# Design review: a minibinder for an Acinetobacter apis diphosphokinase

The target was 2-amino-4-hydroxy-6-hydroxymethyldihydropteridine diphosphokinase from Acinetobacter apis.

Target sequence: MIYALSLASNLEAEQHIGWAIEQLSSLGELTLSQFFDIPCRDGVGEGYINGACILKTKAYTKGQIITLLKDLEHQAGRVRPSHSVSLDIDLIAWQESETWQFNLKKMPLTFDVKLPLSEIMQHAELEIDQHEHMTYCIKPIIPMQHRV

Starting binder: MTARTIRQLLRGVGEPHALVTDRGRTALLYRLEESEKGPRIVAGNLFRVEDEEQARRIVEVMREEGVPVREVPADDPEWQRLAAEHRRLSRR

Predicted starting complex, target first:
Amino acid sequence: MIYALSLASNLEAEQHIGWAIEQLSSLGELTLSQFFDIPCRDGVGEGYINGACILKTKAYTKGQIITLLKDLEHQAGRVRPSHSVSLDIDLIAWQESETWQFNLKKMPLTFDVKLPLSEIMQHAELEIDQHEHMTYCIKPIIPMQHRV
Amino acid sequence: MTARTIRQLLRGVGEPHALVTDRGRTALLYRLEESEKGPRIVAGNLFRVEDEEQARRIVEVMREEGVPVREVPADDPEWQRLAAEHRRLSRR
Repeated sequence: MIYALSLASNLEAEQHIGWAIEQLSSLGELTLSQFFDIPCRDGVGEGYINGACILKTKAYTKGQIITLLKDLEHQAGRVRPSHSVSLDIDLIAWQESETWQFNLKKMPLTFDVKLPLSEIMQHAELEIDQHEHMTYCIKPIIPMQHRV
Repeated sequence: MTARTIRQLLRGVGEPHALVTDRGRTALLYRLEESEKGPRIVAGNLFRVEDEEQARRIVEVMREEGVPVREVPADDPEWQRLAAEHRRLSRR
């Protein structure tokens, strides 16, 4: 199975995203996008660091992946509702028979998902509408496993 | 940013022009259309690249795709006007 995931944080983002990457890497083969500083949509709080990854694994079903992502958010101390997000990991899509299926609960996709995911996946659902007039910064994020 | 992502951004703007400043590290992709108050931005993307080498590669891809790219100083009047117009339109 091949899973497309989004990652976001606006609270200690390098720490939480780095940790999440370490956890996801233990589940299978992980391909990362670059990370982007995208302003907060409601104008309150800091902007989000956003990225994406492709996880290839034979060990986990879609349902198991969804459960694992919720567990990771919980372990990162995610508080809901809040403008401060330690970790937000979503299942965006999965590949069946070489065809991508999108998670209807996450549709329509927003710029903060489309931009990073388009670096590592090609699909019509990732086309970006520039009438949204986006402003952002491209930032490197170092995985936590190399920081201790 | 990959070349794939850059080409996707360029397609989204539709026949874009680019203004870049800070040695290519800050870029505005934009398309203008005439309006009652003169030319106005109808599609655009403003971004900063912290890595200088990546910034140069992005400009190179834009030029390879045939985008008119102009490098200007940060105090260039057209840069300041267009960037400010884009930021005013850039809401989330």

All structures and changes in binding described here were computed, not measured.

## The third strand and first helix

The first candidate changed binder asparagine 45 to alanine, on the third strand, where the amide had lain against target Tyr136 and hydrogen-bonded to it. Binding was predicted to be far looser than in the starting design. Alanine only grazed target Met134, probably being too short to hold the tyrosine.

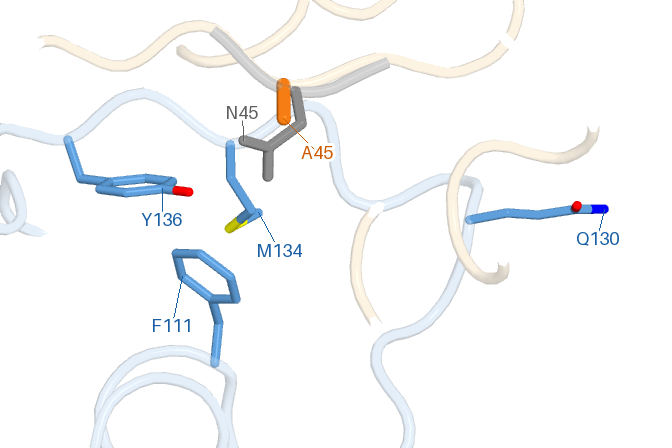
Asparagine 45 to alanine near target Met134 and Tyr136, with the old side chain gray, the new one orange and target residues blue. Throughout, dashed lines are the polar contacts of just the one model drawn; the text goes by what most predictions agree on, which may be fewer bonds.

Changing leucine 9 to threonine altered a first-helix residue that had rested on target Leu115 and Ile128. The predicted outcome for engagement was a loss. The binder took a different pose, with threonine against target Gly77, suggesting that a small polar residue could not anchor it on the original hydrophobic patch.

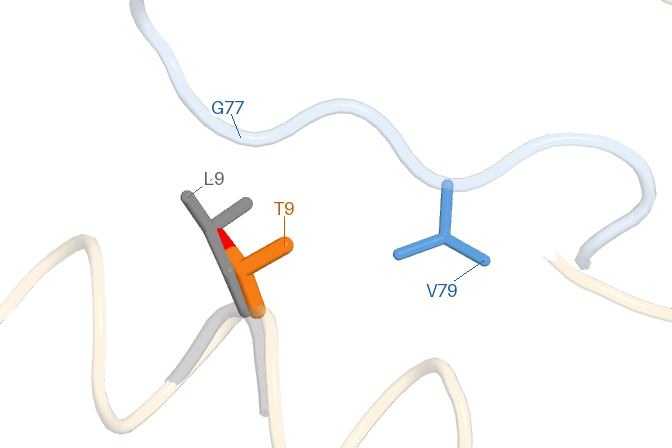
Leucine 9 to threonine near target Gly77 and Val79, with the old binder overlaid on the new pose.

Next came glutamate 50 to aspartate, just beyond the third strand, where the binder had touched target Cys137 and paired backbones with Ile138. All told, this candidate was expected to bind about as strongly, and it was not kept. Aspartate merely brushed target Ile138 and Lys139, so the contacts did not explain the tie.

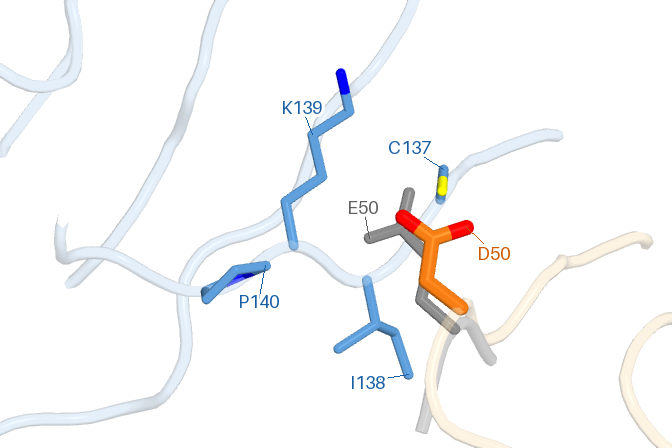
Glutamate 50 to aspartate beside target Cys137 through Pro140.

Valine 49 to tyrosine changed a strand residue in marginal contact with target Ile138. The variant showed much poorer predicted binding. It could not be placed reliably, perhaps because the large ring crowded the strand.

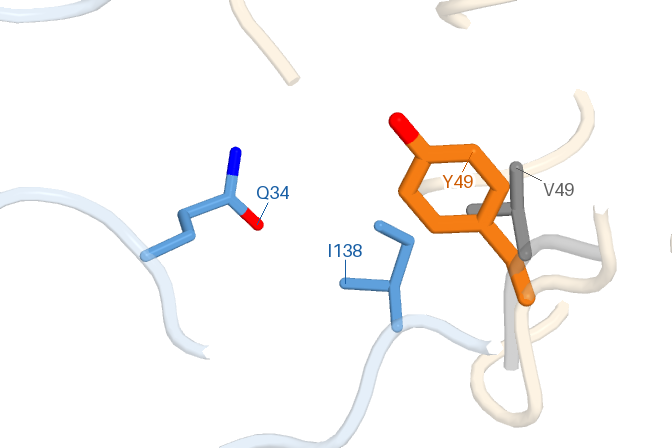
Valine 49 to tyrosine near target Gln34 and Ile138.

Arginine 48 to glutamate reversed the charge of a strand residue that had contacted target Cys137 and paired backbones with Tyr136 and Ile138. The modelled interface bound worse. Those contacts all survived, leaving the cause unclear, though nearby acidic target residues may have disfavored more negative charge.

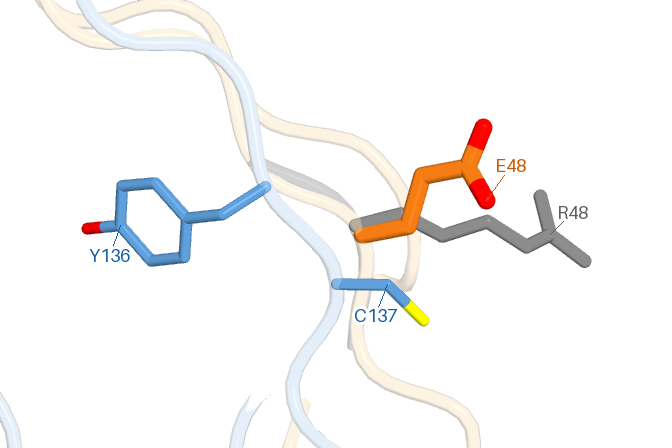
Arginine 48 to glutamate beside target Tyr136 and Cys137.

## The first helix and the loop after it

Arginine 11 to leucine replaced a binder loop residue with no consistent target contact. The prediction was a looser complex than the best design so far, still the starting one. Leucine skimmed target Gln130, while binder Arg4, Thr5 and Asn45 lost hydrogen bonds, suggesting an indirect effect on how the binder sat.

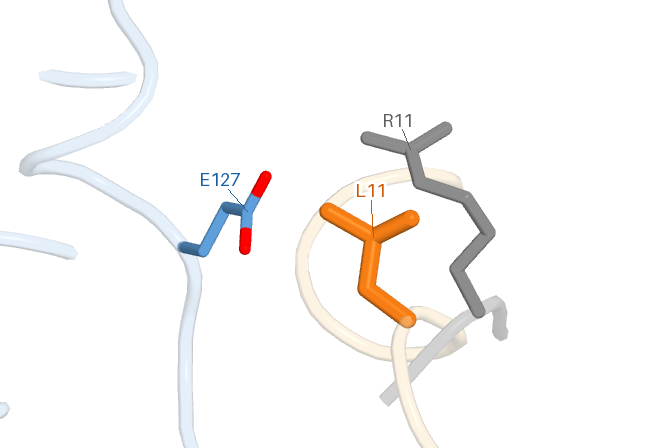
Arginine 11 to leucine near target Glu127.

Glutamine 8 to asparagine shortened a first-helix side chain that had leaned on target Ile128. The computed effect on engagement was an improvement, and the substitution was carried forward. Asparagine kept that contact and hydrogen-bonded to the backbone of target Leu126 and Ile128, its shorter reach apparently placing the amide well. Binder Arg11, Phe47 and Glu50 gained contacts too, although Thr5 lost its bond to target Ser118.

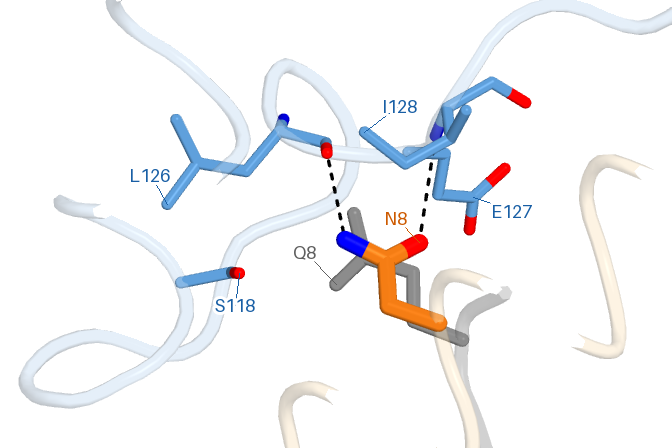
Glutamine 8 to asparagine among target Ser118, Leu126 and Ile128.

On the Asn8 design, glycine 12 to glutamine added a side chain where the loop had passed lightly over target Ile128 through His131. Overall, the candidate was predicted to bind far more weakly. Glutamine settled on target Ile128, while binder Asn8 lost its hold there, so the two may have competed for space.

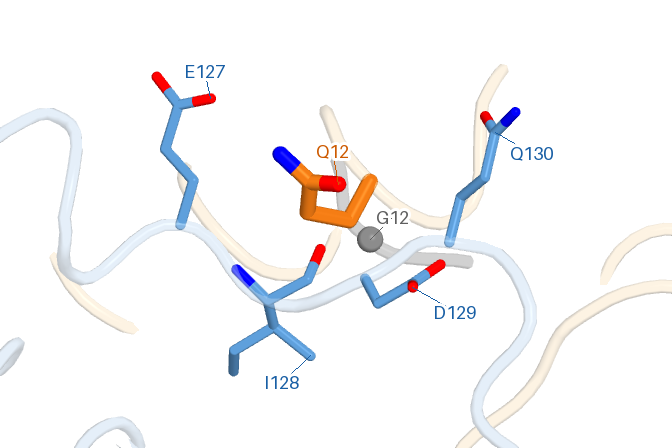
Glycine 12 to glutamine beside target Glu127 through Gln130.

Threonine 5 to glutamate changed a helix residue that had sat against target Glu119 and hydrogen-bonded to its backbone. This variant showed much poorer computed binding. No dependable pose emerged, plausibly because a longer, acidic side chain crowded and repelled Glu119.

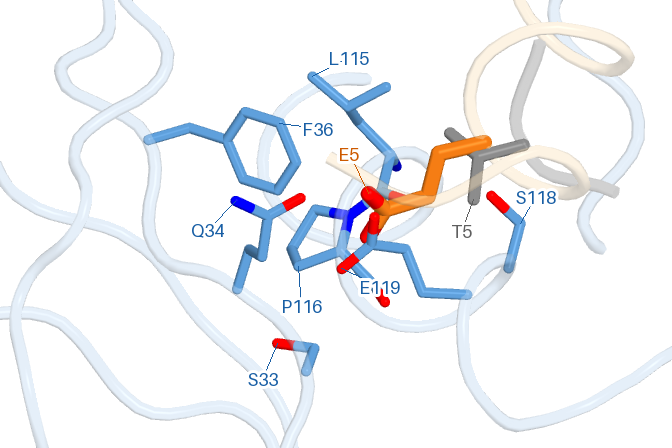
Threonine 5 to glutamate, overlaid on the earlier pose, near target Leu115, Ser118 and Glu119.

## The two ends of the binder

In the third helix, arginine 87 to lysine altered the salt-bridge partner of target Asp42. The resulting interface was predicted to bind worse. Lysine made no lasting contact, although binder Arg92 now touched target Arg41. The bridge seemed to need arginine's reach or geometry as well as its charge.

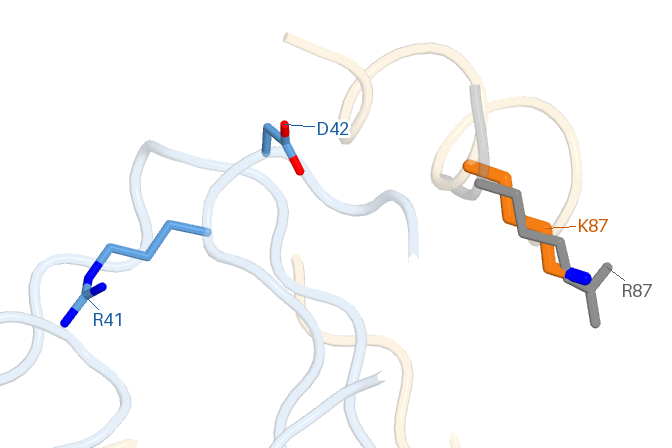
Arginine 87 to lysine near target Arg41 and Asp42.

Near the amino terminus, arginine 4 to glutamate replaced a residue that had touched target Ser118 and hydrogen-bonded to the backbone of Glu119. Modelled binding was far looser than for the best design so far. The pose became uncertain, possibly because glutamate's side chain could not donate a hydrogen bond and brought like charges together.

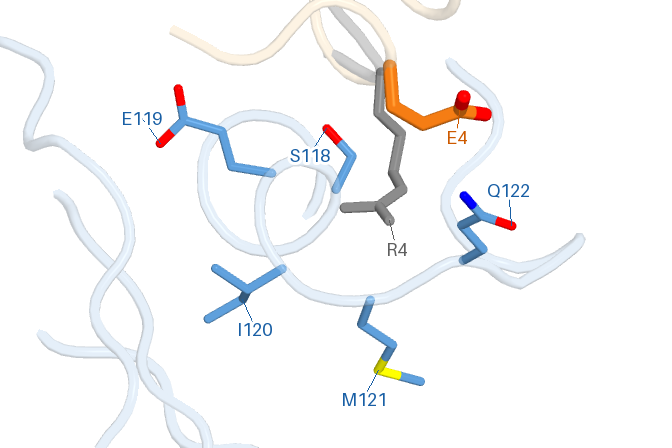
Arginine 4 to glutamate near target Ser118, Glu119 and Gln122.

Methionine 1 to alanine trimmed a residue that had lain against target Phe36 and Ile138, its backbone bonded to Gln34. The predicted result for engagement was a large loss. Alanine scarcely reached target Glu119, and binder Thr2 and Asn8 lost hydrogen bonds. The long hydrophobic side chain had probably pinned down this end.

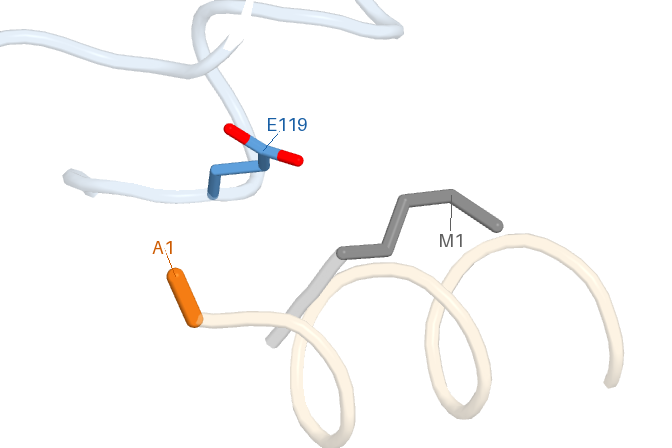
Methionine 1 to alanine near target Glu119, with the old binder overlaid on the new pose.

Asparagine 8 to phenylalanine exchanged the amide bonded to the backbone of target Leu126 and Ile128 for an aromatic ring. On balance, the candidate was expected to bind far more weakly. It had no trustworthy placement, consistent with a site suited to a short polar group.

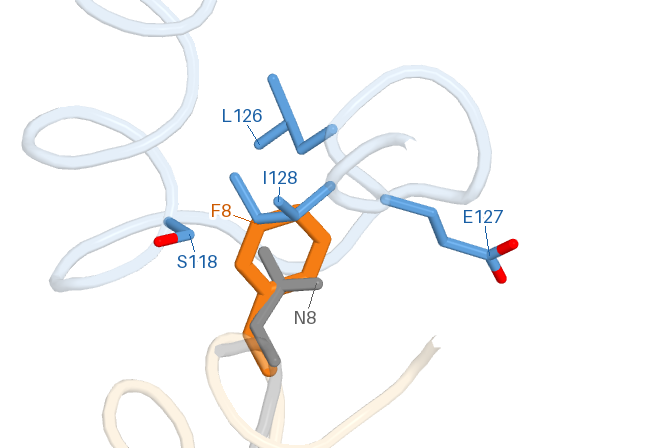
Asparagine 8 to phenylalanine, overlaid on the earlier pose, near target Leu126 and Ile128.

Near the carboxyl terminus, serine 90 to leucine changed a residue that had touched target His133 and hydrogen-bonded to Thr135. The variant showed essentially unchanged predicted binding and was not kept. Leucine rested on target Thr135, and binder Thr5 met target Leu115, perhaps offsetting hydrogen bonds lost here and at binder Gly44, Asn45 and Glu50.

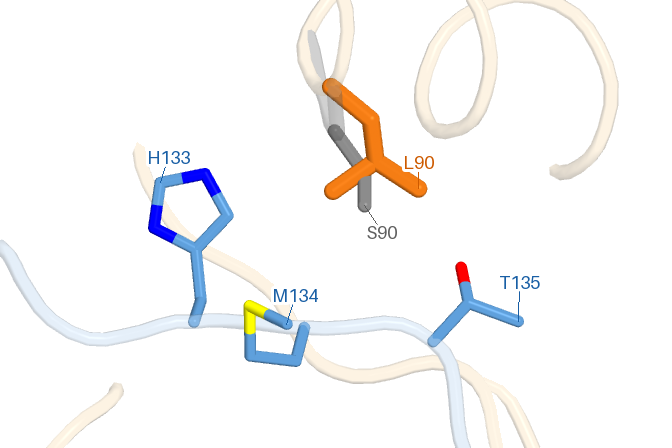
Serine 90 to leucine beside target His133, Met134 and Thr135.

## The third strand and neighboring helices

Alanine 43 to histidine enlarged a strand residue that had only brushed target His131, Glu132 and His133. For this variant, the modelled interface bound better, and His43 joined Asn8 in the best design so far. Histidine nestled against target Gln130 and Glu132 and hydrogen-bonded to their backbones and that of Asp129. A polar ring reaching this loop apparently outweighed the loss of binder Thr2's backbone bond to target Glu119.

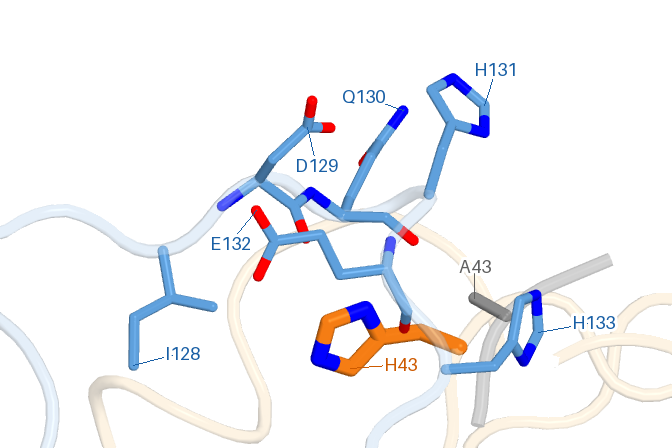
Alanine 43 to histidine beside target Asp129, Gln130 and Glu132.

In the second helix, glutamine 54 to tyrosine replaced a hydrogen-bond partner of target Gln34. Binding was computed to be looser than for the best design so far. Tyrosine lay against target Gln34 and Ile138 without that bond. Binder Arg48 and Glu50 gained contact with target Cys137, but binder Met1, Arg4 and Thr5 lost interactions, suggesting that the ring displaced the amino terminus.

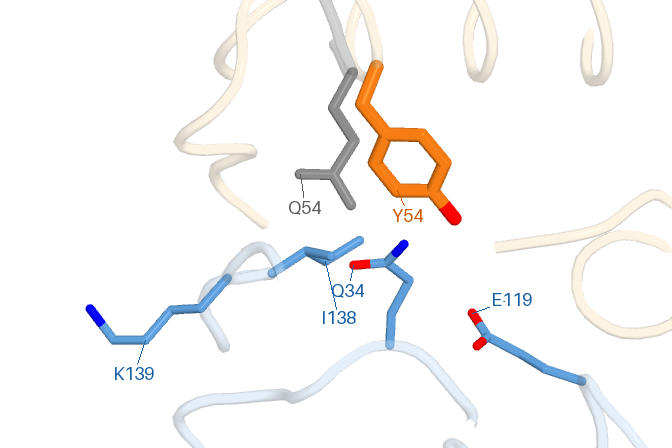
Glutamine 54 to tyrosine near target Gln34 and Ile138.

Leucine 9 to alanine shortened the first-helix residue resting on target Leu115. The predicted consequence for engagement was a large loss. Alanine held no stable contact, and binder Met1, Arg11 and Arg87 lost polar interactions. As with threonine, the side chain was probably too small to anchor the helix.

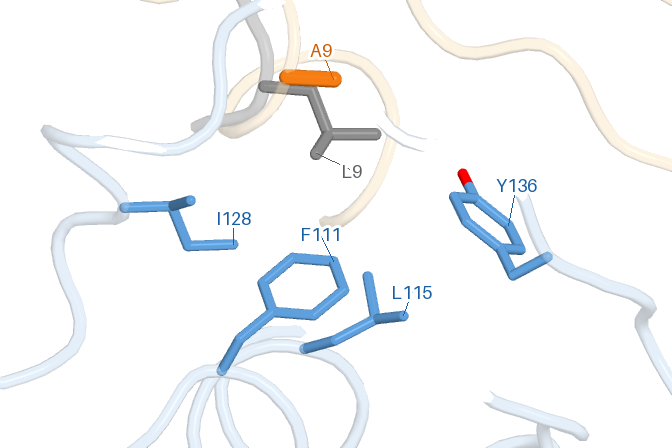
Leucine 9 to alanine near target Phe111, Leu115 and Ile128.

## The whole interface

The best design overall combined glutamine 8 to asparagine with alanine 43 to histidine. It was predicted to bind far better than the starting design, with a confidently modelled interface.

Final binder: MTARTIRNLLRGVGEPHALVTDRGRTALLYRLEESEKGPRIVHGNLFRVEDEEQARRIVEVMREEGVPVREVPADDPEWQRLAAEHRRLSRR

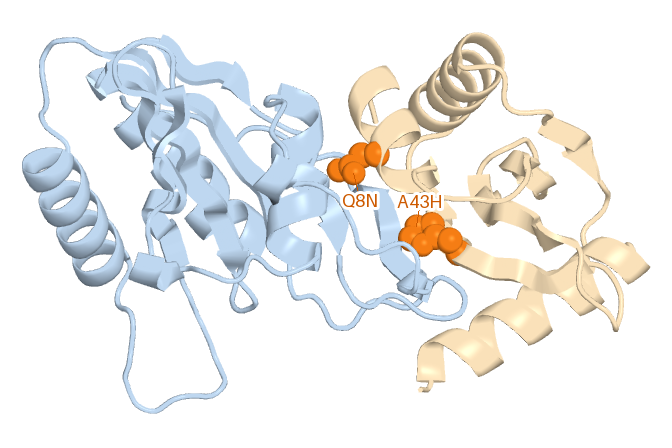
The final complex, with the target pale blue, the binder pale orange and the substituted Asn8 and His43 side chains as orange spheres.

The predictions favored a binder whose third strand paired backbones with target Met134 through Ile138, supported by polar side chains sized to reach the target backbone from Leu126 to Glu132: a short amide at binder position 8 and histidine at 43. They also favored substantial hydrophobic residues at binder positions 1 and 9, amides at 45 and 54 facing target Tyr136 and Gln34, and arginines at 11 and 87, which in the final model formed salt bridges with target Glu127 and Asp42.

Binder positions 50 and 90 tolerated the single substitution tried at each. The predictions argued against glutamate at binder positions 4, 5 and 48, bulky aromatic rings at 8, 49 and 54, glutamine in place of Gly12, and trimming Met1, Leu9 or Asn45.